How does a small helical protein grip a surface of β-strands and loops made largely of leucines, proline and aromatic rings? Such a site offers plenty of greasy surface to bury, but few polar groups to fix a partner's orientation. The target here is the sn-glycerol-3-phosphate transporter from Burkholderiales, possibly just one domain of it.

Target sequence: MKFPALASAVCACGVSICAPAHTVPAATDAPDTPPATVAAPAPSTAPAENVWRLMYSPLTYHYSRDPDHQYVWMLGVERERPNGVVSGLTYFSNSFGQPSAYAYVGQRLTDFSDWNRLYAQWTAGLIYGYKPPFDDKVPLNYKGFSPGLVLTVGWQLTPTLSTQVNVLGNSALMFQLSAVVP

Starting 70-residue minibinder: LEELIRDYNQFEDDVSFLIDFGEDTAAGSDNEGQRFHLGIFVAILTAARARTRAAYLAALPEAEREAAHQ

Folding the sequences together gives this model.
């Protein structure tokens, strides 16, 4: 299956390998961002104003095979405040085909020394949508509501476009594109 | 000038890897919905590559003029 090989490449998410191997070595000293439109994002600067992003996921890799698993997609919106605090709302088809939502707060982390395109993020919030017969597939599920914690490693492709991998508990990796809304 | 070229080459490598990743994953997928969404993923990145390339080429003459005066 192609997904296990791909997930293995991305499963080293602590190394930020969403990018090609030569991309990882090329993320070296924190160079100045050029003024051109292709400039890398400022490496250690929190935004001066709120930043709104649209998020889209076409692919989620599950570590274990479950015959009940269905295709997962996600659409979301996220606001990042000047201090890196994020809040957001996602709408997604969960692993069992049920429409679901995740509302969260969290923190974006950007100052990784020489790695000016690299960011990490954690979010915590409330998931709604895991209902019978799959209400036991998430912990602490009460009438469809469950707590959520998501860890993220991401890579800034341009000042407005990024890719990231979301670690969904110990169950899955979600691949995502994010774009800053003008 | 050197930084502009380096940043563009890094972007080009990054985005091309992700496009190849999306195309390969879609080609190996038995799920019609997944293939459809991976096609959108590839289309988004392909458009971003084209826009960024156009912006880079438009910026290159100005950067070259500045470098010549350094």
């Amino acid at each position: 299956m192609k997904f296990p090989a791909l997930a293995s490449a991305v499963c080293a998410c602590g190394v930020s390998i969403c990018a090609p191997a030569h991309t990882v070595p090329a993320a070296t000293d924190a160079p100045d961002t050029p003024p051109a439109t292709v400039a890398a994002p400022a490496p250690s600067t929190a935004p001066a104003e709120n930043v709104w992003r649209l998020m889209y996921s076409p692919l989620t890799y599950h570590y274990s095979r479950d015959p009940d698993h269905q295709y997962v997609w996600m659409l979301g919106v996220e606001r990042e405040r000047p201090n890196g605090v994020v809040s957001g709302l996602t709408y997604f088809s969960n692993s069992f085909g049920q429409p679901s939502a995740y509302a969260y707060v969290g923190q974006r982390l950007t100052d990784f020394s020489d790695w000016n395109r690299l960011y990490a993020q954690w979010t915590a919030g409330l998931i709604y949508g895991y209902k019978p017969p799959f209400d036991d597939k998430v912990p602490l599920n009460y009438k469809g509501f469950s707590p959520g914690l998501v860890l993220t490693v991401g890579w800034q492709l341009t000042p407005t476009l990024s890719t990231q991998v979301n670690v969904l508990g110990n169950s899955a990796l979600m691949f995502q594109l994010s774009a800053v809304v003008p | 000038l050197e930084e502009l070229i380096r940043d563009y080459n890094q972007f080009e490598d990054d985005v091309s890897f992700l496009i190849d990743f999306g195309e390969d994953t879609a080609a190996g997928s038995d799920n019609e919905g997944q293939r459809f969404h991976l096609g959108i993923f590839v289309a988004i990145l392909t458009a971003a590559r084209a826009r960024t390339r156009a912006a880079y080429l438009a910026a290159l003459p100005e950067a070259e003029r500045e470098a010549a005066h350094q």

All structures and effects on binding described here come from a computational model's assessment of the interface, and none is measured.

The binder's first helix initially lies against target R117, W155, L157, T158, T163 and L59, while its second meets target F3, Y56, P58, Y71 and L177. Each candidate alters the binder and is compared with the best design so far. Substitutions carry forward only where stated.

What does L to N at position 45 do, given that this second-helix leucine rests on target L177?

Prediction: Affinity is expected to be far lower. The model no longer places the binder reliably, probably because a polar amide is costly to bury against leucine.

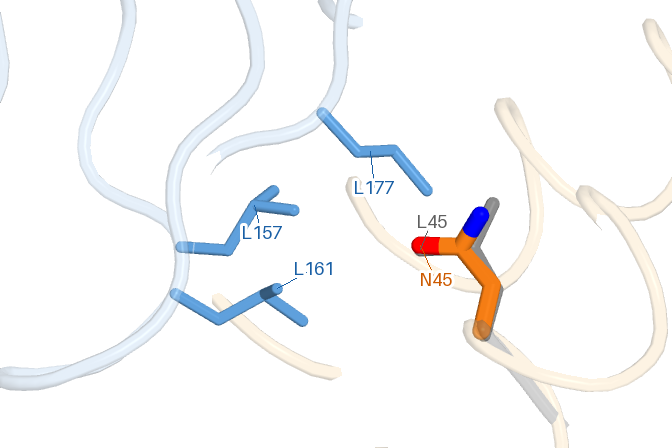
L to N at position 45, overlaid on the earlier pose near target L157, L161 and L177, with the old side chain gray, the new orange and target residues blue. Only one of the repeated predictions is pictured each time, with dashes for its possible hydrogen bonds; the text follows the consensus of the predictions, so the two can differ.

How about G to Q at position 33, where glycine only grazes target Y71?

Prediction: The candidate scores above the starting design, and Q33 is kept. Glutamine lies against target Y71, plausibly supplying surface that glycine lacks.

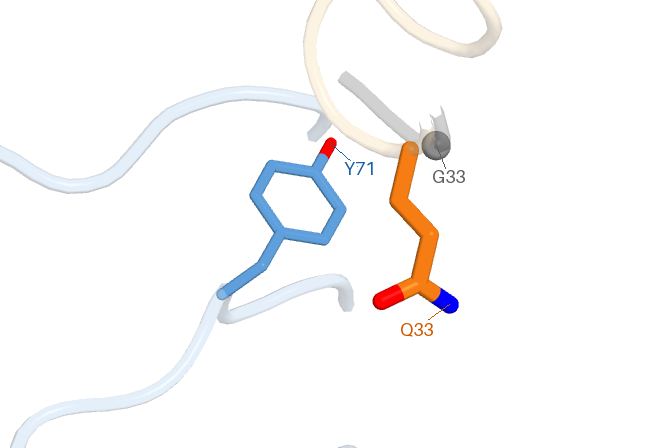
G to Q at position 33, beside target Y71.

Does P to A at position 61 matter, at a second-helix site with no regular target contact?

Prediction: Predicted affinity is about the same, so proline stays. The binder shifts, but alanine also remains off the interface.

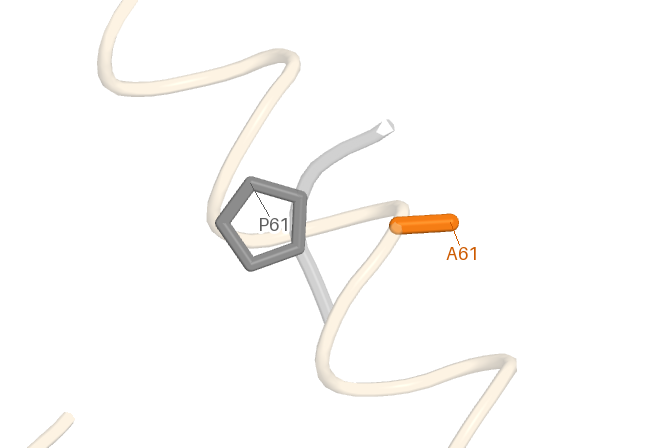
P to A at position 61, with the old binder overlaid on the new pose and no target residue nearby.

What follows from Q to Y at position 33, against target Y71, together with P to L at position 61, off the interface?

Prediction: This candidate is predicted to bind more weakly. Tyrosine still meets target Y71 and leucine finds no partner, so the contacts leave the loss unexplained.

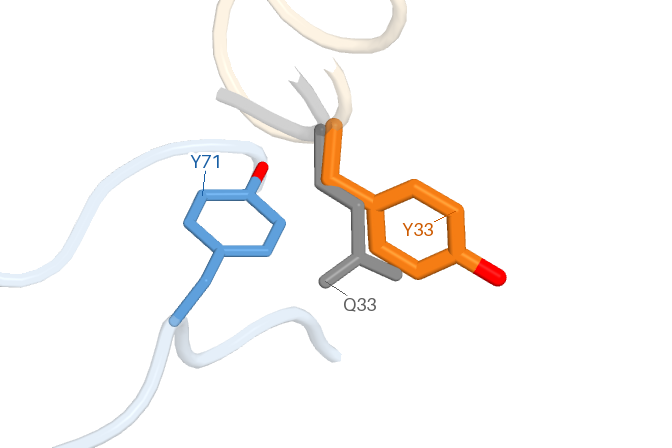
Q to Y at position 33, beside target Y71.

What if the first helix takes L to N at position 18, which touches target L157 and T163, and T to L at position 25, which touches target L59?

Prediction: The pair is predicted to destabilize the complex greatly. Both new residues only skim the target, and binder I44 leaves target Y56, although binder F17 reaches target A12. Lost hydrophobic packing at 18 is a likely cause, but neither substitution is tested alone.

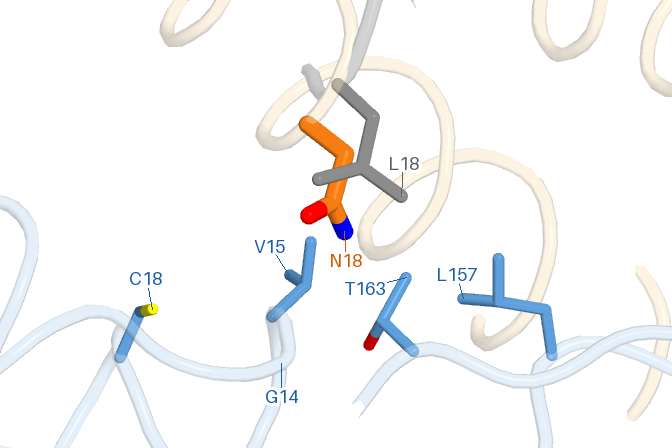
L to N at position 18, with target G14, L157 and T163.

How does F to L at position 11, which lies on target L157 and T158, fare alongside R to K at position 51, outside the interface?

Prediction: It scores below the best design so far. Binder L11 meets target R117 and L157, while binder K51 stays clear. Binder V15 and I44 gain target L157 and L161, perhaps too little to offset I44 leaving target Y56 and binder D7 losing its backbone hydrogen bond with target R117.

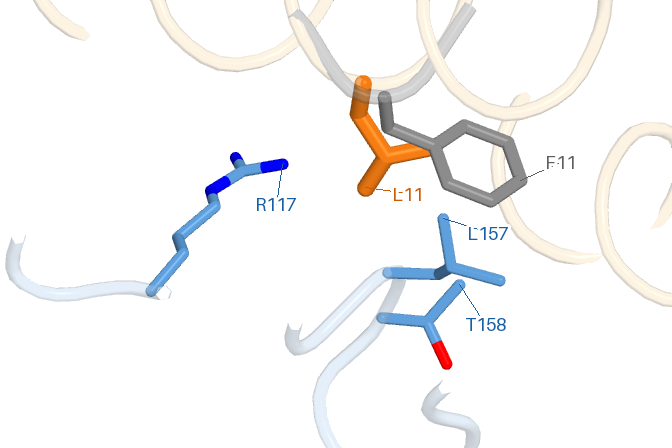
F to L at position 11, with target R117, L157 and T158.

What comes of Q to E at position 34, against target Y71, plus F to S at position 41, against target P58 and L177?

Prediction: The candidate is predicted to bind more tightly, and both substitutions carry forward. Binder E34 spans target L59 and Y71, while binder S41 retains only target P58 and binder I44 leaves target L177. A smaller residue at 41 may let the helix settle differently, though the credit cannot be divided.

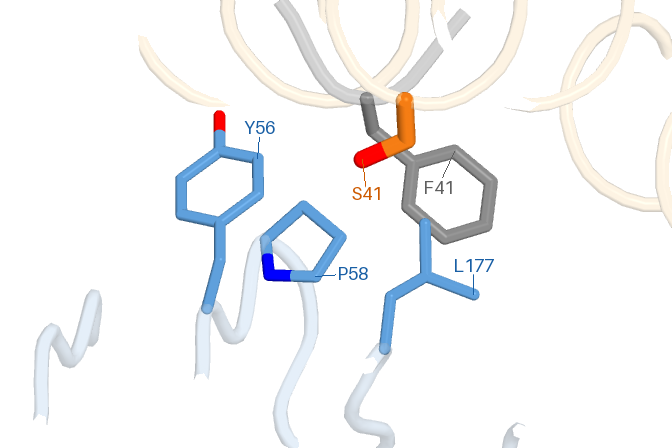
F to S at position 41, with target Y56, P58 and L177.

What happens with L to A at position 18, on target L157 and T163, and L to F at position 45, on target L177?

Prediction: Predicted affinity is lower. Phenylalanine reaches target L157, L161 and L177, and binder S41 and I44 also gain that L177, but alanine loses touch. The added packing apparently cannot replace binder L18.

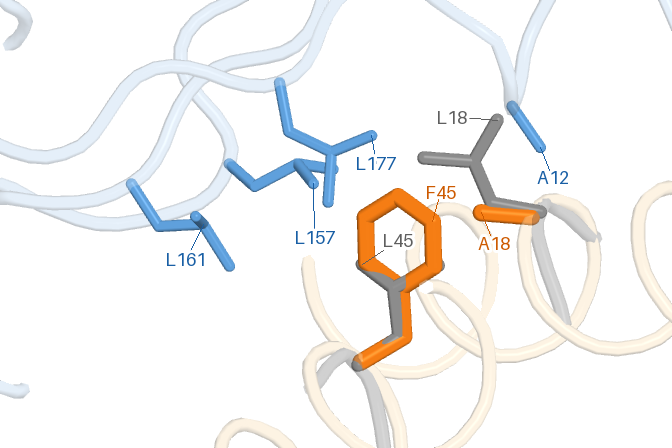
L to F at position 45 and L to A at position 18, with the old binder overlaid on the new pose near target L157, L161 and L177.

And Y to M at position 8, which has no lasting contact, with N to I at position 31, a loop residue that brushes target Y71?

Prediction: The candidate scores far below the best design so far. No dependable binding arrangement emerges, which the sparse original contacts do not explain.

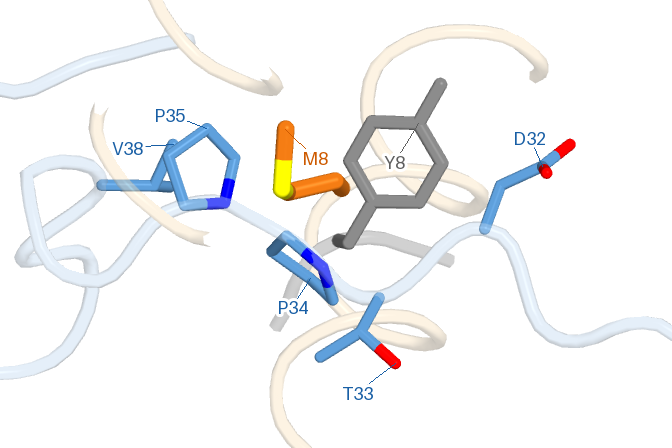
Y to M at position 8, overlaid on the earlier pose near target D32, P34 and P35.

What is the effect of Q to F at position 10, against target R117, with H to L at position 37, where histidine hydrogen-bonds to target Y56 and nestles among target Y56, P58 and Y71?

Prediction: Weaker binding is predicted. Phenylalanine loses contact, and leucine keeps only target P58 and Y71. Binder S41 takes over hydrogen bonding to target Y56, but binder I40 leaves that tyrosine and binder E34 leaves target L59. Histidine's combination of ring and polar atoms may suit this spot better.

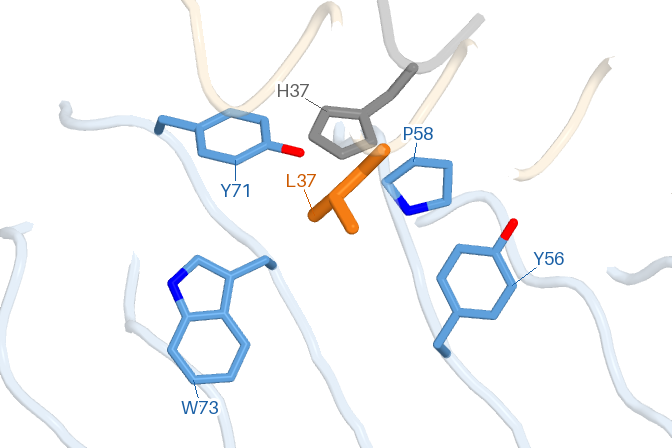
H to L at position 37, with target Y56, P58, Y71 and W73.

How does the complex respond to E to K at position 34, on target L59 and Y71, and T to L at position 52, which just reaches target T158?

Prediction: Predicted affinity is much lower. Lysine keeps only target Y71 and leucine makes no regular contact, although binder F11 and V15 gain packing. Losing target L59 may contribute.

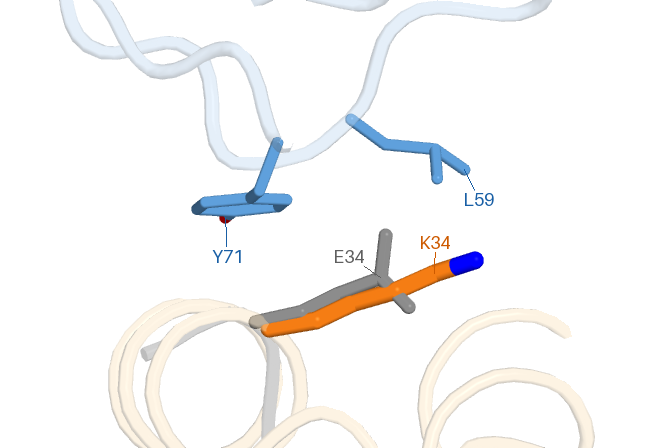
E to K at position 34, with the old binder overlaid on the new pose near target L59 and Y71.

What about E to M at position 34 alone, replacing the same glutamate on target L59 and Y71?

Prediction: The two designs score about level, and glutamate stays. Methionine touches both target residues, and binder D7 gains a salt bridge with target R117. Reach may therefore matter more than negative charge at 34.

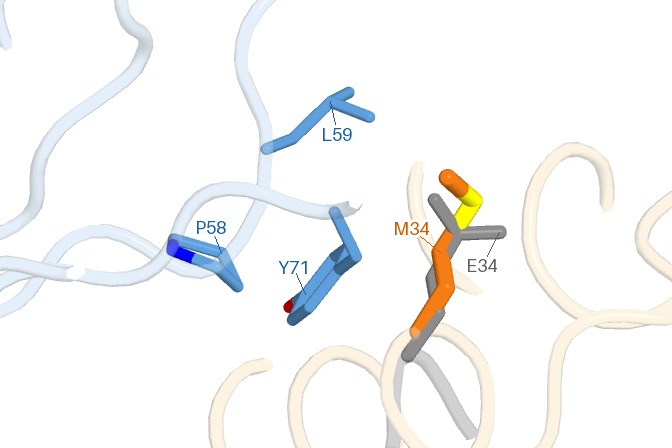
E to M at position 34, with target P58, L59 and Y71.

Where does Y to D at position 8, without a steady partner, lead when joined by I to E at position 44, on target Y56?

Prediction: The candidate is predicted to bind far more weakly. Its placement becomes uncertain. Burying a carboxylate at 44 is probably costly, but both candidates that replace binder Y8 lose a reliable pose, so that change may also matter.

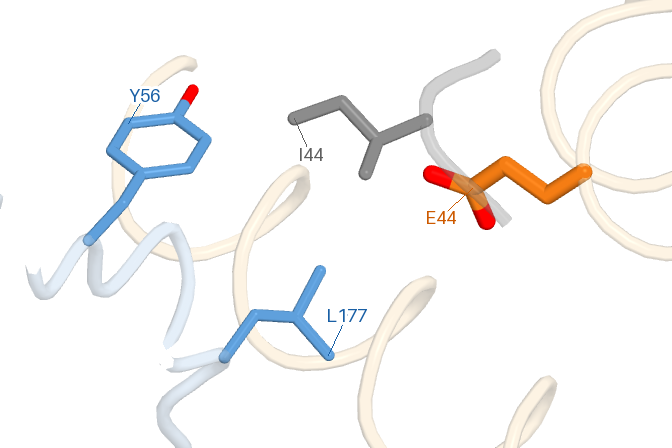
I to E at position 44, overlaid on the earlier pose near target Y56 and L177.

What results from L to F at position 38, on target P58 and L59, and L to Q at position 60, away from the interface?

Prediction: A large destabilization of the complex is predicted. Phenylalanine retains only target L59, and glutamine stays clear. Binder F21 and T25 lose target L59, and binder L18 loses target T163, suggesting that the larger ring displaces the first helix.

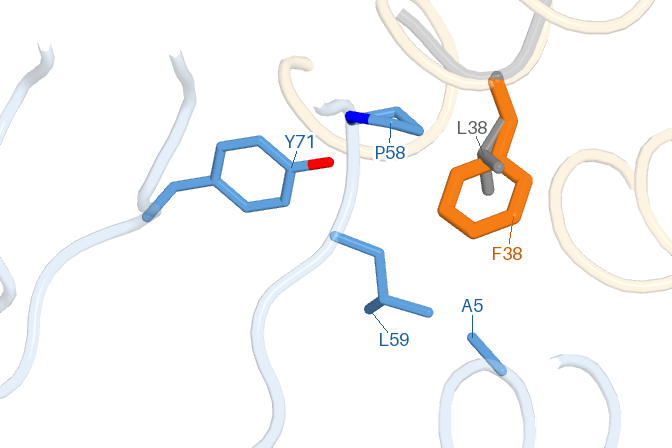
L to F at position 38, with the old binder overlaid on the new pose near target P58, L59 and Y71.

Do L to F at position 1 and E to K at position 3 change anything, when neither original residue consistently touches the target?

Prediction: Predicted affinity is lower. The pose moves, but neither new residue engages the target, so the contacts offer no reason.

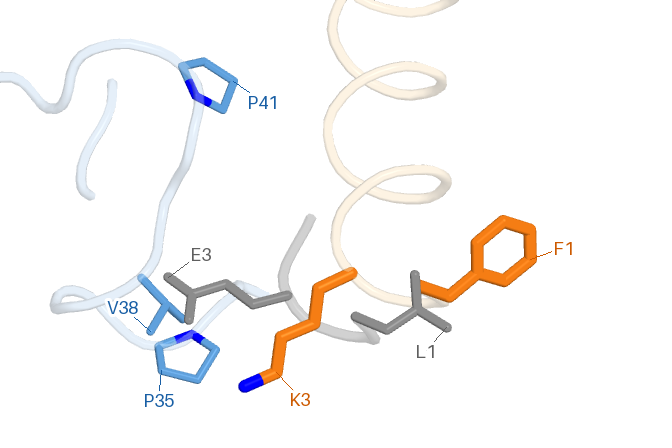
L to F at position 1 and E to K at position 3, with target P35, V38 and P41.

How do E to V at position 2, off the interface, and F to V at position 11, on target L157 and T158, fare together?

Prediction: Predicted affinity is higher, and both are kept. Binder V2 stays clear and V11 only brushes the target, while binder V15 gains target L157 and binder I44 gains target L161 and L177. Less bulk at 11 may let neighbors settle closer, yet the candidate with leucine there scores lower, so size alone is not the explanation.

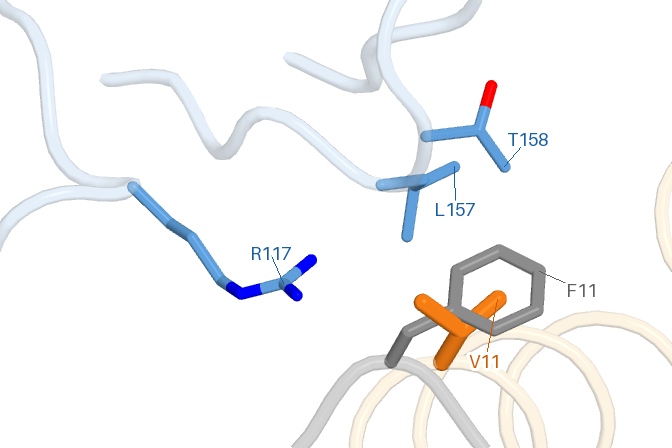
F to V at position 11, with target R117, L157 and T158.

What of Q to F at position 10, against target R117, combined with E to S at position 34, on target L59 and Y71?

Prediction: This pair scores far below the best design so far. Phenylalanine maintains contact with target R117, but serine keeps only target Y71, perhaps being too short to reach target L59. Either substitution could be responsible.

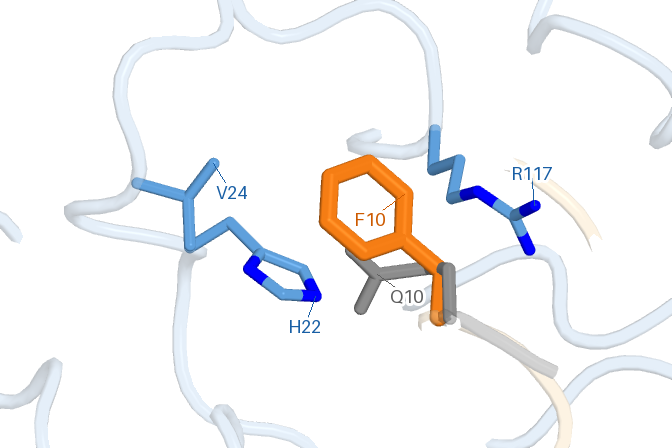
Q to F at position 10, with the old binder overlaid on the new pose near target H22, V24 and R117.

The best design overall carries V2, V11, Q33, E34 and S41. It is predicted to bind far more tightly than the start, with a confidently modelled interface.

Final sequence: LVELIRDYNQVEDDVSFLIDFGEDTAAGSDNEQERFHLGISVAILTAARARTRAAYLAALPEAEREAAHQ

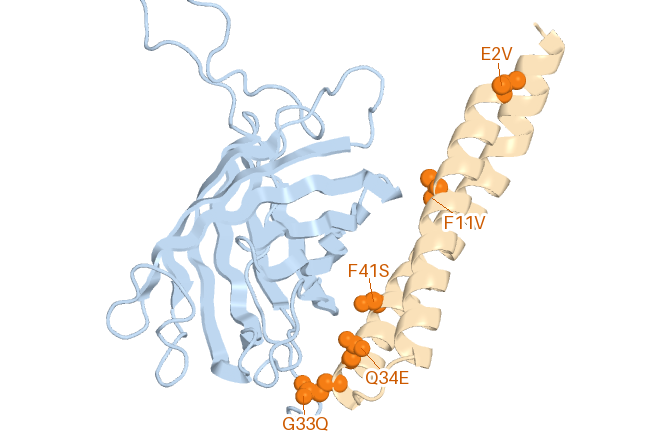
The final complex, with the target pale blue, the binder pale orange and side chains that differ from the start as orange spheres.

The predictions favor hydrophobic binder residues over the target's strands: V15 and L18 on target L157, F21 on target L59, I40 and I44 on target Y56, and I44 and L45 on target L177. Around these, binder D14 and H37 hydrogen-bond to target W155 and Y56 respectively, and binder Q10 rests on target R117. They also favor glutamine at 33 against target Y71, and a side chain at 34 that spans target L59 and Y71, as glutamate and methionine do. The small binder residues V11 and S41 are supported only as members of pairs.

The clearest thing to avoid is a polar amide at binder position 45. Paired substitutions also argue against a small or polar residue at 18, charge at 44, a bulky ring at 38, lysine or serine at 34, and replacing binder Y8, Q10 or H37.